Fitting a nanobody to a ParB/Sulfiredoxin domain protein

The target was a ParB/Sulfiredoxin domain-containing protein from Bacillaceae. The sequence used, which may be a single domain of it, was: MIKLFRKRWMLFDQIVKTYKPFVTVDYGVISVSPNDIIGLSTPVNQVKNSDKMKELRNSLEQKGWHDECPVDLHLYRLPNGKYTVATDGNHRTYLANQLEIPKIKAMVSLLIPETYIPENIKAKIEEYEQKEKTYRFEAEKLSKSLQSLGEKRKKAKDEFAYKNFCKLIDDMYSKRQYMLLGFARFLNFVPNETAD

The site spanned several strands and the helices and loops around them, mixing charged side chains with aromatic and aliphatic ones. The binder was a nanobody of 123 residues, and it started as: QVQLQESGGGLVQPGGSLRLSCAASGFFFSNVFMYWVRQAPEKGLEWVSTIMPGNSRKYYKDSVKGRFTVSRDNAKNTLYLQMNSLKPEDAAQYYCAKGGHDGGGGHPRKSSRGQGTQVTVSS

Structure prediction before any mutation:
Amino acid sequence: MIKLFRKRWMLFDQIVKTYKPFVTVDYGVISVSPNDIIGLSTPVNQVKNSDKMKELRNSLEQKGWHDECPVDLHLYRLPNGKYTVATDGNHRTYLANQLEIPKIKAMVSLLIPETYIPENIKAKIEEYEQKEKTYRFEAEKLSKSLQSLGEKRKKAKDEFAYKNFCKLIDDMYSKRQYMLLGFARFLNFVPNETAD
Amino acid sequence: QVQLQESGGGLVQPGGSLRLSCAASGFFFSNVFMYWVRQAPEKGLEWVSTIMPGNSRKYYKDSVKGRFTVSRDNAKNTLYLQMNSLKPEDAAQYYCAKGGHDGGGGHPRKSSRGQGTQVTVSS
């Protein structure tokens, strides 16, 4: 049965503004109830009245509901345990909520307001971010130089240096994400993963 | 520019195995989650598997759990999908895809996909 009562959707930008400054940590693919999703990244009237919505409704009538590509539905999990669409997935989210689909799969990032983070943890996160920025700057310089030289003129030393900076970037990212995930677990901000 | 190139598809008998590869360039491969999707004729895209950065957490569609293994080699910028115990319903064009965030901050990115590699399972 199609839901008859109007849901009040909020906008992503307005939702996250109340938590700024914040950081995010990539969490993964989980199942989420559409009732727990309170926001869209696009105004709801543009979602309701789009050609994409017409196509999605037609597919639903012919084939039923499918989670065809859950990683294209990107959600931020808020400190209160609710979610908002961050980029893509507005049409599926709106329709799944209207049809009272019990669960949909999505890619989730955790939103952590900086005011919740102790100063010593913030200092470490800033250290990792600054090192990552430095390594990205050096990697981007090398990438531009390598692209402007033909393949025959590329030096193995420069390609190794580029790959080494990419590894350093990954190391800083991983340390930052691991620290933030540990802290998110301490705050009980992580979703319950007992369901698939 | 993001570039993703899949390979390793082919014809295999039911119960057989294939290993797909995805060569990536134009982005910092190790910072992003990567995933596999597939498309059978006259069907939509179907998510198969995801691998996260860092701790290498892995997620699978229920119908492939225990048969498929996703992995990555960050030094080679390469994503893999080991497919064992293949069934006729696994036949599809397989695509690798680059996921969202490539670091901290509040601006997520849209995904990108390659051109695909064909897996055919003879019955």

Residues are numbered sequentially along each chain, without an antibody numbering scheme. No affinity was ever measured, so every structure and outcome here is a prediction. A script chose the substitutions and applied each trial to the working design, meaning the best design up to that point. At the outset, the calculation could not place the nanobody on the target with confidence.

The first trial, p.Phe28Met/p.Tyr35Trp, changed the binder's first binding loop, CDR1, and was disfavored by the calculation. It exchanged one aromatic ring for a flexible chain and enlarged another. Placement stayed uncertain, and this trial alone could not divide the blame.

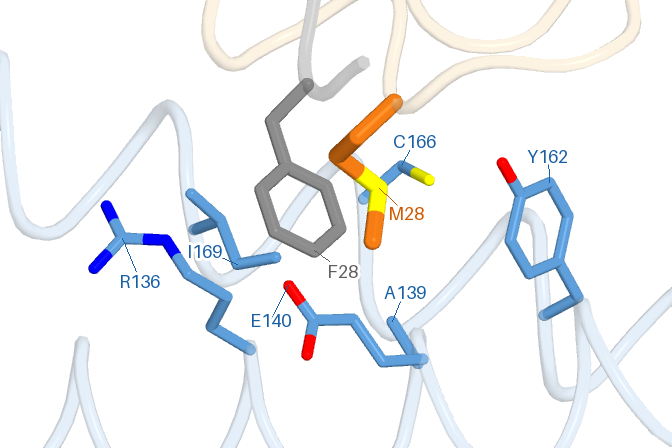
The p.Phe28Met substitution, with the old side chain gray, the new one orange and target residues, including Arg136, Tyr162 and Ile169, blue. In every panel, a dashed line is a polar contact in that particular model; the text follows the consensus of the predictions, so the two can differ.

In CDR2, p.Arg57Asn made no appreciable difference. A long, positive side chain became short and neutral, but neither version had a reliable pose from which to read contacts. Arg57 stayed.

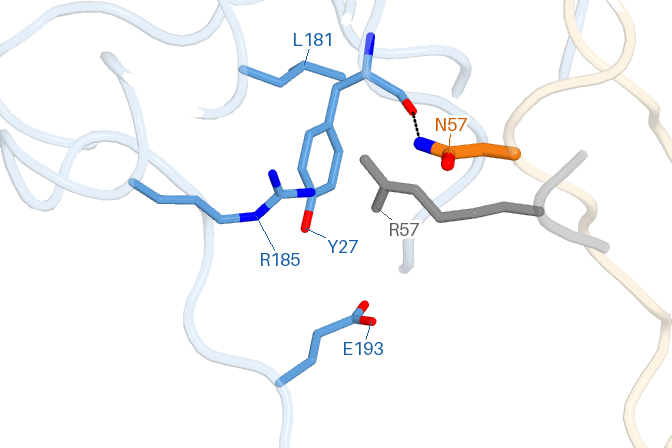
The p.Arg57Asn substitution with target residues Tyr27, Leu181, Arg185 and Glu193.

Tried alone, p.Phe28Met was disfavored. Methionine at this CDR1 position was therefore a setback even without the tryptophan at 35, although there was no dependable interface to show why.

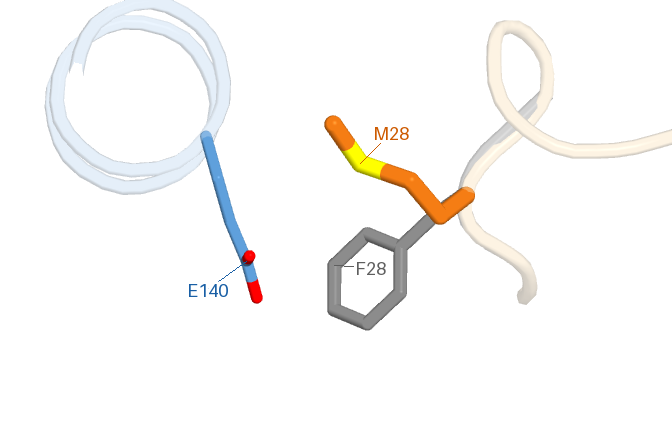
The p.Phe28Met substitution near target Glu140, with the old binder laid onto the new pose.

The calculation was indifferent to p.Asn31Trp, also in CDR1. Replacing a small amide with a broad indole ring offered more surface for packing, yet the nanobody's position remained unresolved, and the change was dropped.

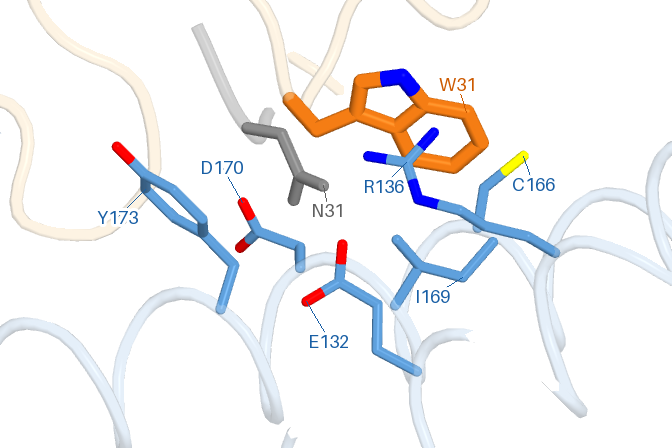
The p.Asn31Trp substitution among target residues including Glu132, Arg136, Ile169 and Tyr173.

Next, p.Phe28Asp came out about level with the working design. Turning a hydrophobic CDR1 residue into an acid is chemically drastic, but a tie between two designs that could not be placed said little about what the position needed. Phe28 was retained.

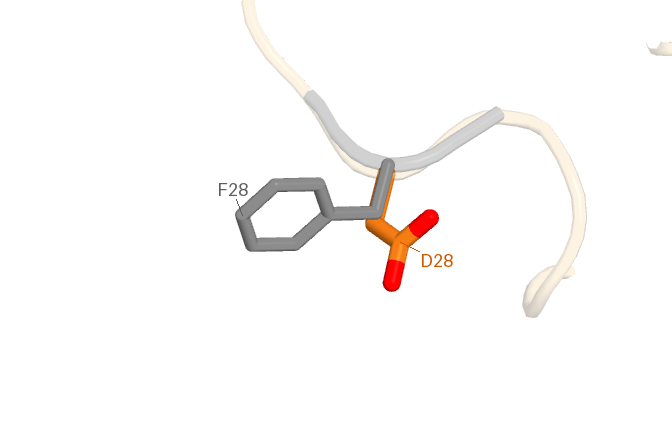
The p.Phe28Asp substitution, with the old binder laid onto the new pose and no target residue close enough to draw.

In CDR3, p.Lys110Asn was neither favored nor disfavored. Removing the positive charge left the docking as uncertain as before, and the lysine was kept.

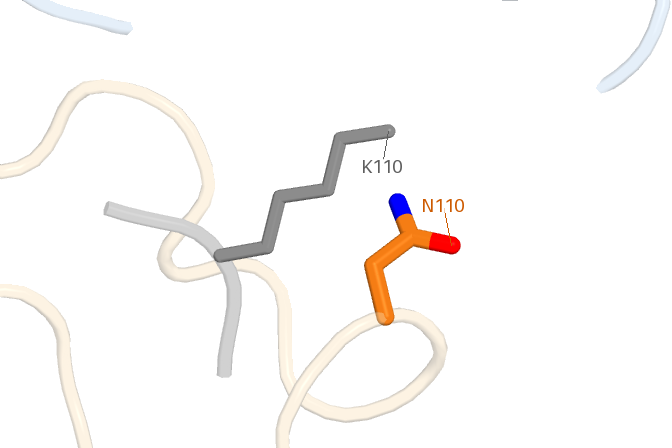
The p.Lys110Asn substitution, with the old binder superposed on the new pose and no target residue within drawing range.

The calculation disfavored p.Thr50Asp in CDR2. A carboxylate is costlier to shield from water than threonine, which may have mattered, but no trustworthy pose was available to support that reading. The starting sequence remained the working design.

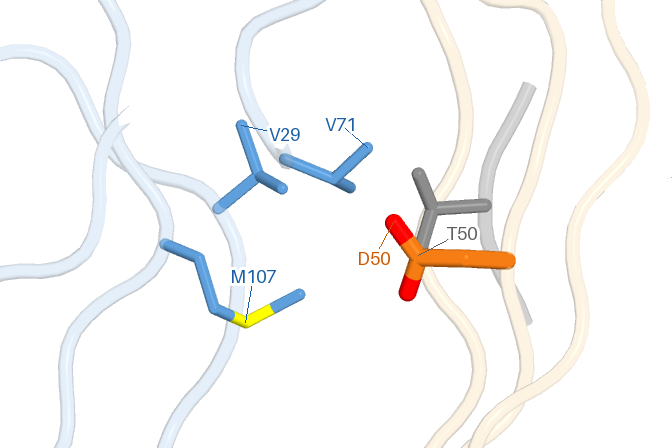
The p.Thr50Asp substitution with target residues Val29, Val71 and Met107.

The CDR3 substitution p.His107Arg was favored and entered the working design. The nanobody could now be placed on the target, so later trials had contacts to be compared against. Arginine is longer than histidine and more reliably positive, which might suit a site with many acidic residues. However, Arg107 made no consistent contact with the target in this model, so direct interactions did not explain the gain.

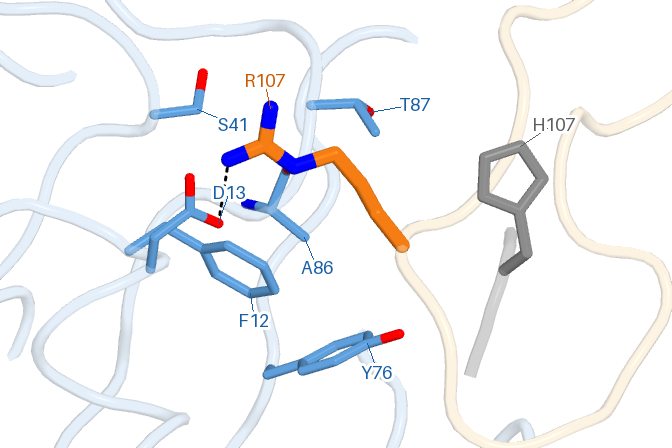
The p.His107Arg substitution with target residues including Phe12, Asp13 and Tyr76.

On that background, p.Gly105Val in CDR3 left the assessment essentially unchanged. The glycine had no stable partner, and the valine only grazed target Glu132. Elsewhere, binder Trp47 lost a backbone hydrogen bond to the backbone of target Glu68, while binder Tyr59 and Asn74 came away from target Ala195 and Asp170, respectively. Those losses carried no evident net penalty, but the valine was not adopted.

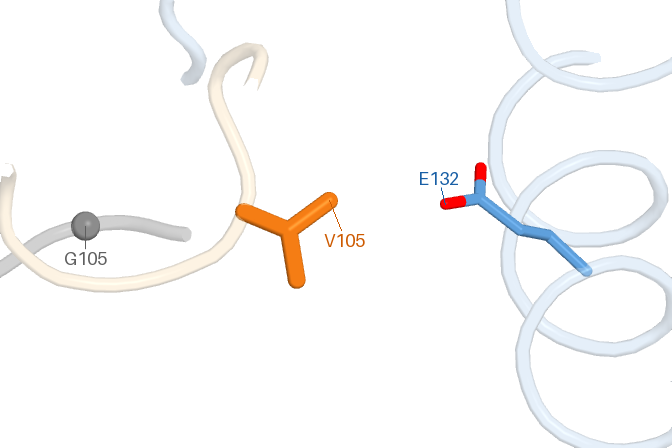
The p.Gly105Val substitution near target Glu132, with the old binder laid onto the new pose.

Back in CDR2, p.Arg57Tyr was disfavored. Binder Arg57 had formed a hydrogen bond to the backbone of target Tyr27, despite lying near the like charge of target Arg185. Tyrosine removed that charge, but confidence in the pose was lost. A rigid ring may have been unable to reproduce arginine's reach to the backbone. The earlier tie with asparagine had come when there was no settled pose to lose.

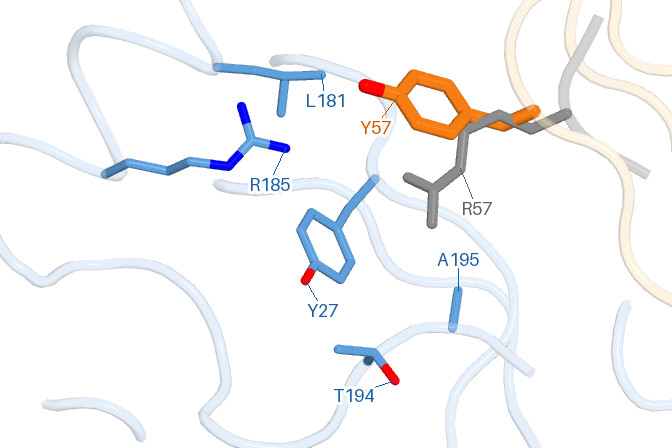
The p.Arg57Tyr substitution with target residues including Tyr27, Leu181 and Arg185.

With p.Gly106Thr in CDR3, the result was another tie. Neither residue engaged the target consistently. Binder framework residues Asn74 and Ala75 lost their respective packing against target Asp170 and Lys163, which suggested that these contacts contributed little at this stage. Gly106 stayed.

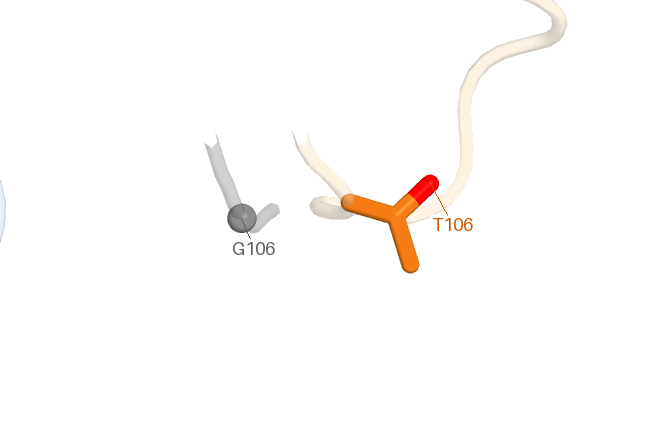
The p.Gly106Thr substitution, with no target residue near enough to be shown.

The CDR2 substitution p.Met52Thr was disfavored by the calculation. The methionine had rested against target Asp26 and Met107, both on strands, and with threonine the nanobody no longer docked reliably. A short, branched side chain probably could not fill the space that the long, flexible methionine had occupied.

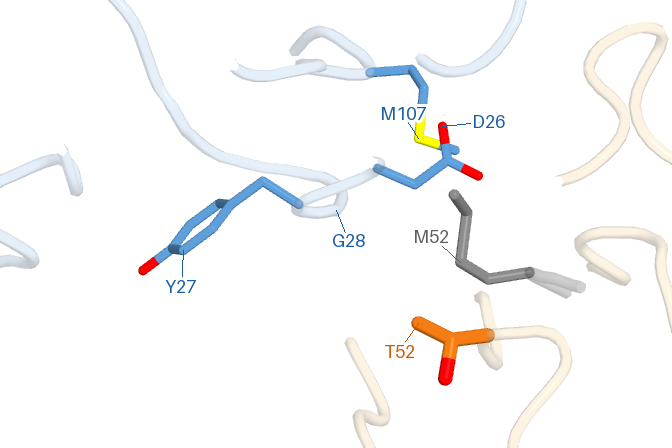
The p.Met52Thr substitution with target residues Asp26, Tyr27, Gly28 and Met107.

Changing CDR1 and CDR3 together, p.Phe28Asp/p.His101Val was disfavored. Binder Phe28 had lain against target Arg136 and Ile169, while binder His101 had hydrogen-bonded to target Asp26 and packed against both it and His74. The variant had no convincing placement. Aspartate is a poor partner for isoleucine, and valine's side chain cannot form hydrogen bonds, so either change could have been responsible. The earlier tie for p.Phe28Asp did not clear it, because that background lacked a defined interface. Both original residues were kept.

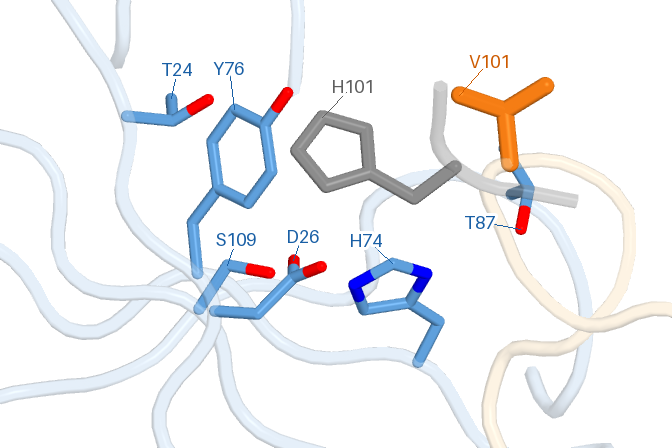
The p.His101Val substitution with target residues including Asp26, His74 and Tyr76, with the variant laid onto the earlier design's pose.

The calculation favored p.Asn31Arg in CDR1, and it joined Arg107 in the working design. The asparagine had hydrogen-bonded to Glu132 on a target helix. Arginine formed a salt bridge with that glutamate and packed against it and target Tyr173, though it also came close to the positive target Arg136. Charge pairing and extra reach plausibly outweighed the repulsion. Tryptophan had offered bulk without charge here, albeit in a design that could not be placed.

Other contacts moved too. Binder Arg57 gained a hydrogen bond to the backbone of target Asp26 and was no longer close to target Arg185. Binder Lys110 settled against target Asp88, while binder Asn74 lost its packing with target Asp170.

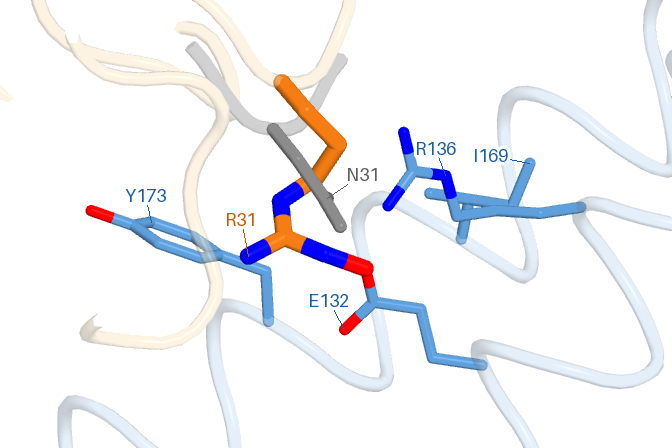
The p.Asn31Arg substitution with target residues Glu132, Arg136, Ile169 and Tyr173.

The pair p.Phe33Trp/p.Gly99Ser, in CDR1 and CDR3, was strongly favored and was carried forward. Binder Phe33 had packed only against target Met107. Tryptophan kept that contact, spread over target Asp26, Gly28, His74 and Val108, and hydrogen-bonded to Asp26. Its larger ring system carries an NH donor that phenylalanine lacks, a likely match for a surface with an acid beside a methionine. Binder Gly99 had made no persistent contact, whereas serine hydrogen-bonded to target His74 and touched Met107.

The pose also shifted. Binder Thr50 and Met52 gained packing against target Met107 and Tyr27, respectively, and binder Ala75 gained a backbone hydrogen bond to target Tyr162. Binder Arg31 was no longer crowded by target Arg136, while binder Trp47 left target Pro70 and Lys105. Neither substitution was tried alone, so the credit belonged to the pair.

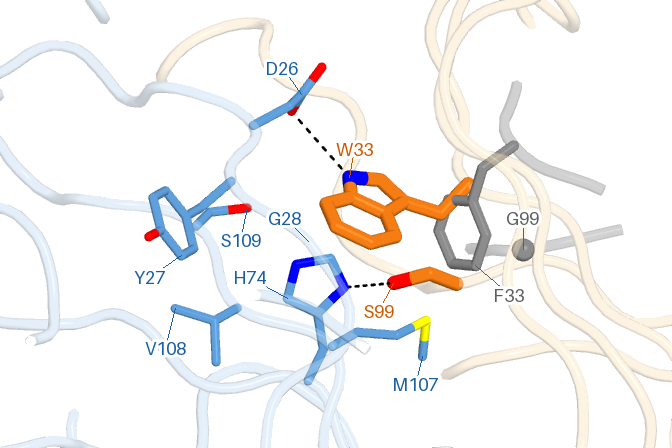
The p.Phe33Trp/p.Gly99Ser substitutions with target residues including Asp26, Gly28, His74 and Met107.

The best design overall was p.Asn31Arg/p.Phe33Trp/p.Gly99Ser/p.His107Arg. It was favored over the start by a wide margin, and its interface was predicted with confidence. Its sequence was: QVQLQESGGGLVQPGGSLRLSCAASGFFFSRVWMYWVRQAPEKGLEWVSTIMPGNSRKYYKDSVKGRFTVSRDNAKNTLYLQMNSLKPEDAAQYYCAKSGHDGGGGRPRKSSRGQGTQVTVSS

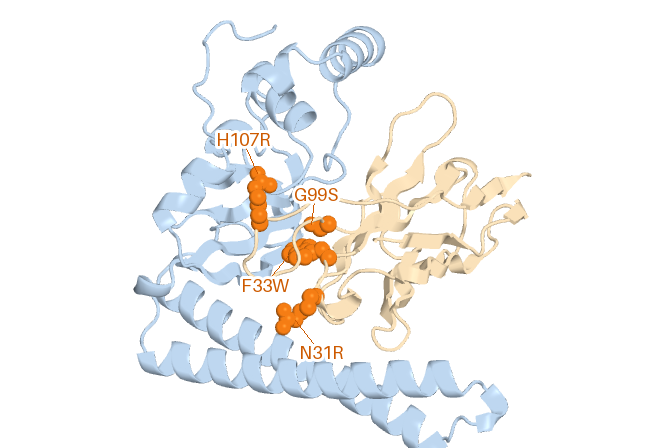
The whole final complex, with the target pale blue, the binder pale orange and the side chains that differ from the start as orange spheres.

What the predictions favored was a combination of packing and hydrogen bonding on the target's strands, around Asp26, His74 and Met107. The binder supplied it with a large aromatic donor at 33 together with a small hydroxyl at 99, supported by a long, flexible hydrophobic residue at 52. In the final model, binder His101 added hydrogen bonds to target Tyr76 and Ser109, and binder Tyr35 bonded to target Asp72. On the target's helices, an aromatic ring at binder position 28 covered Arg136 and Ile169, while a long, positive side chain at 31 paired with Glu132.

Around that center, the modelled interface matched target acids with binder bases. Binder Arg107, which had no steady partner when introduced, ended in a salt bridge with target Asp13, and framework residues Lys61 and Arg113 paired with target Glu68 and Asp72. The framework positions were never varied, so their importance remained untested.

The predictions argued against methionine at binder position 28, aspartate at 50, threonine at 52, tyrosine at 57, and aspartate at 28 combined with valine at 101. Replacing the glycine at 105 with valine or at 106 with threonine brought no gain. Overall, they favored keeping the existing packing and choosing side chains with the reach, hydrogen-bond donors and positive charge to meet the target's acids.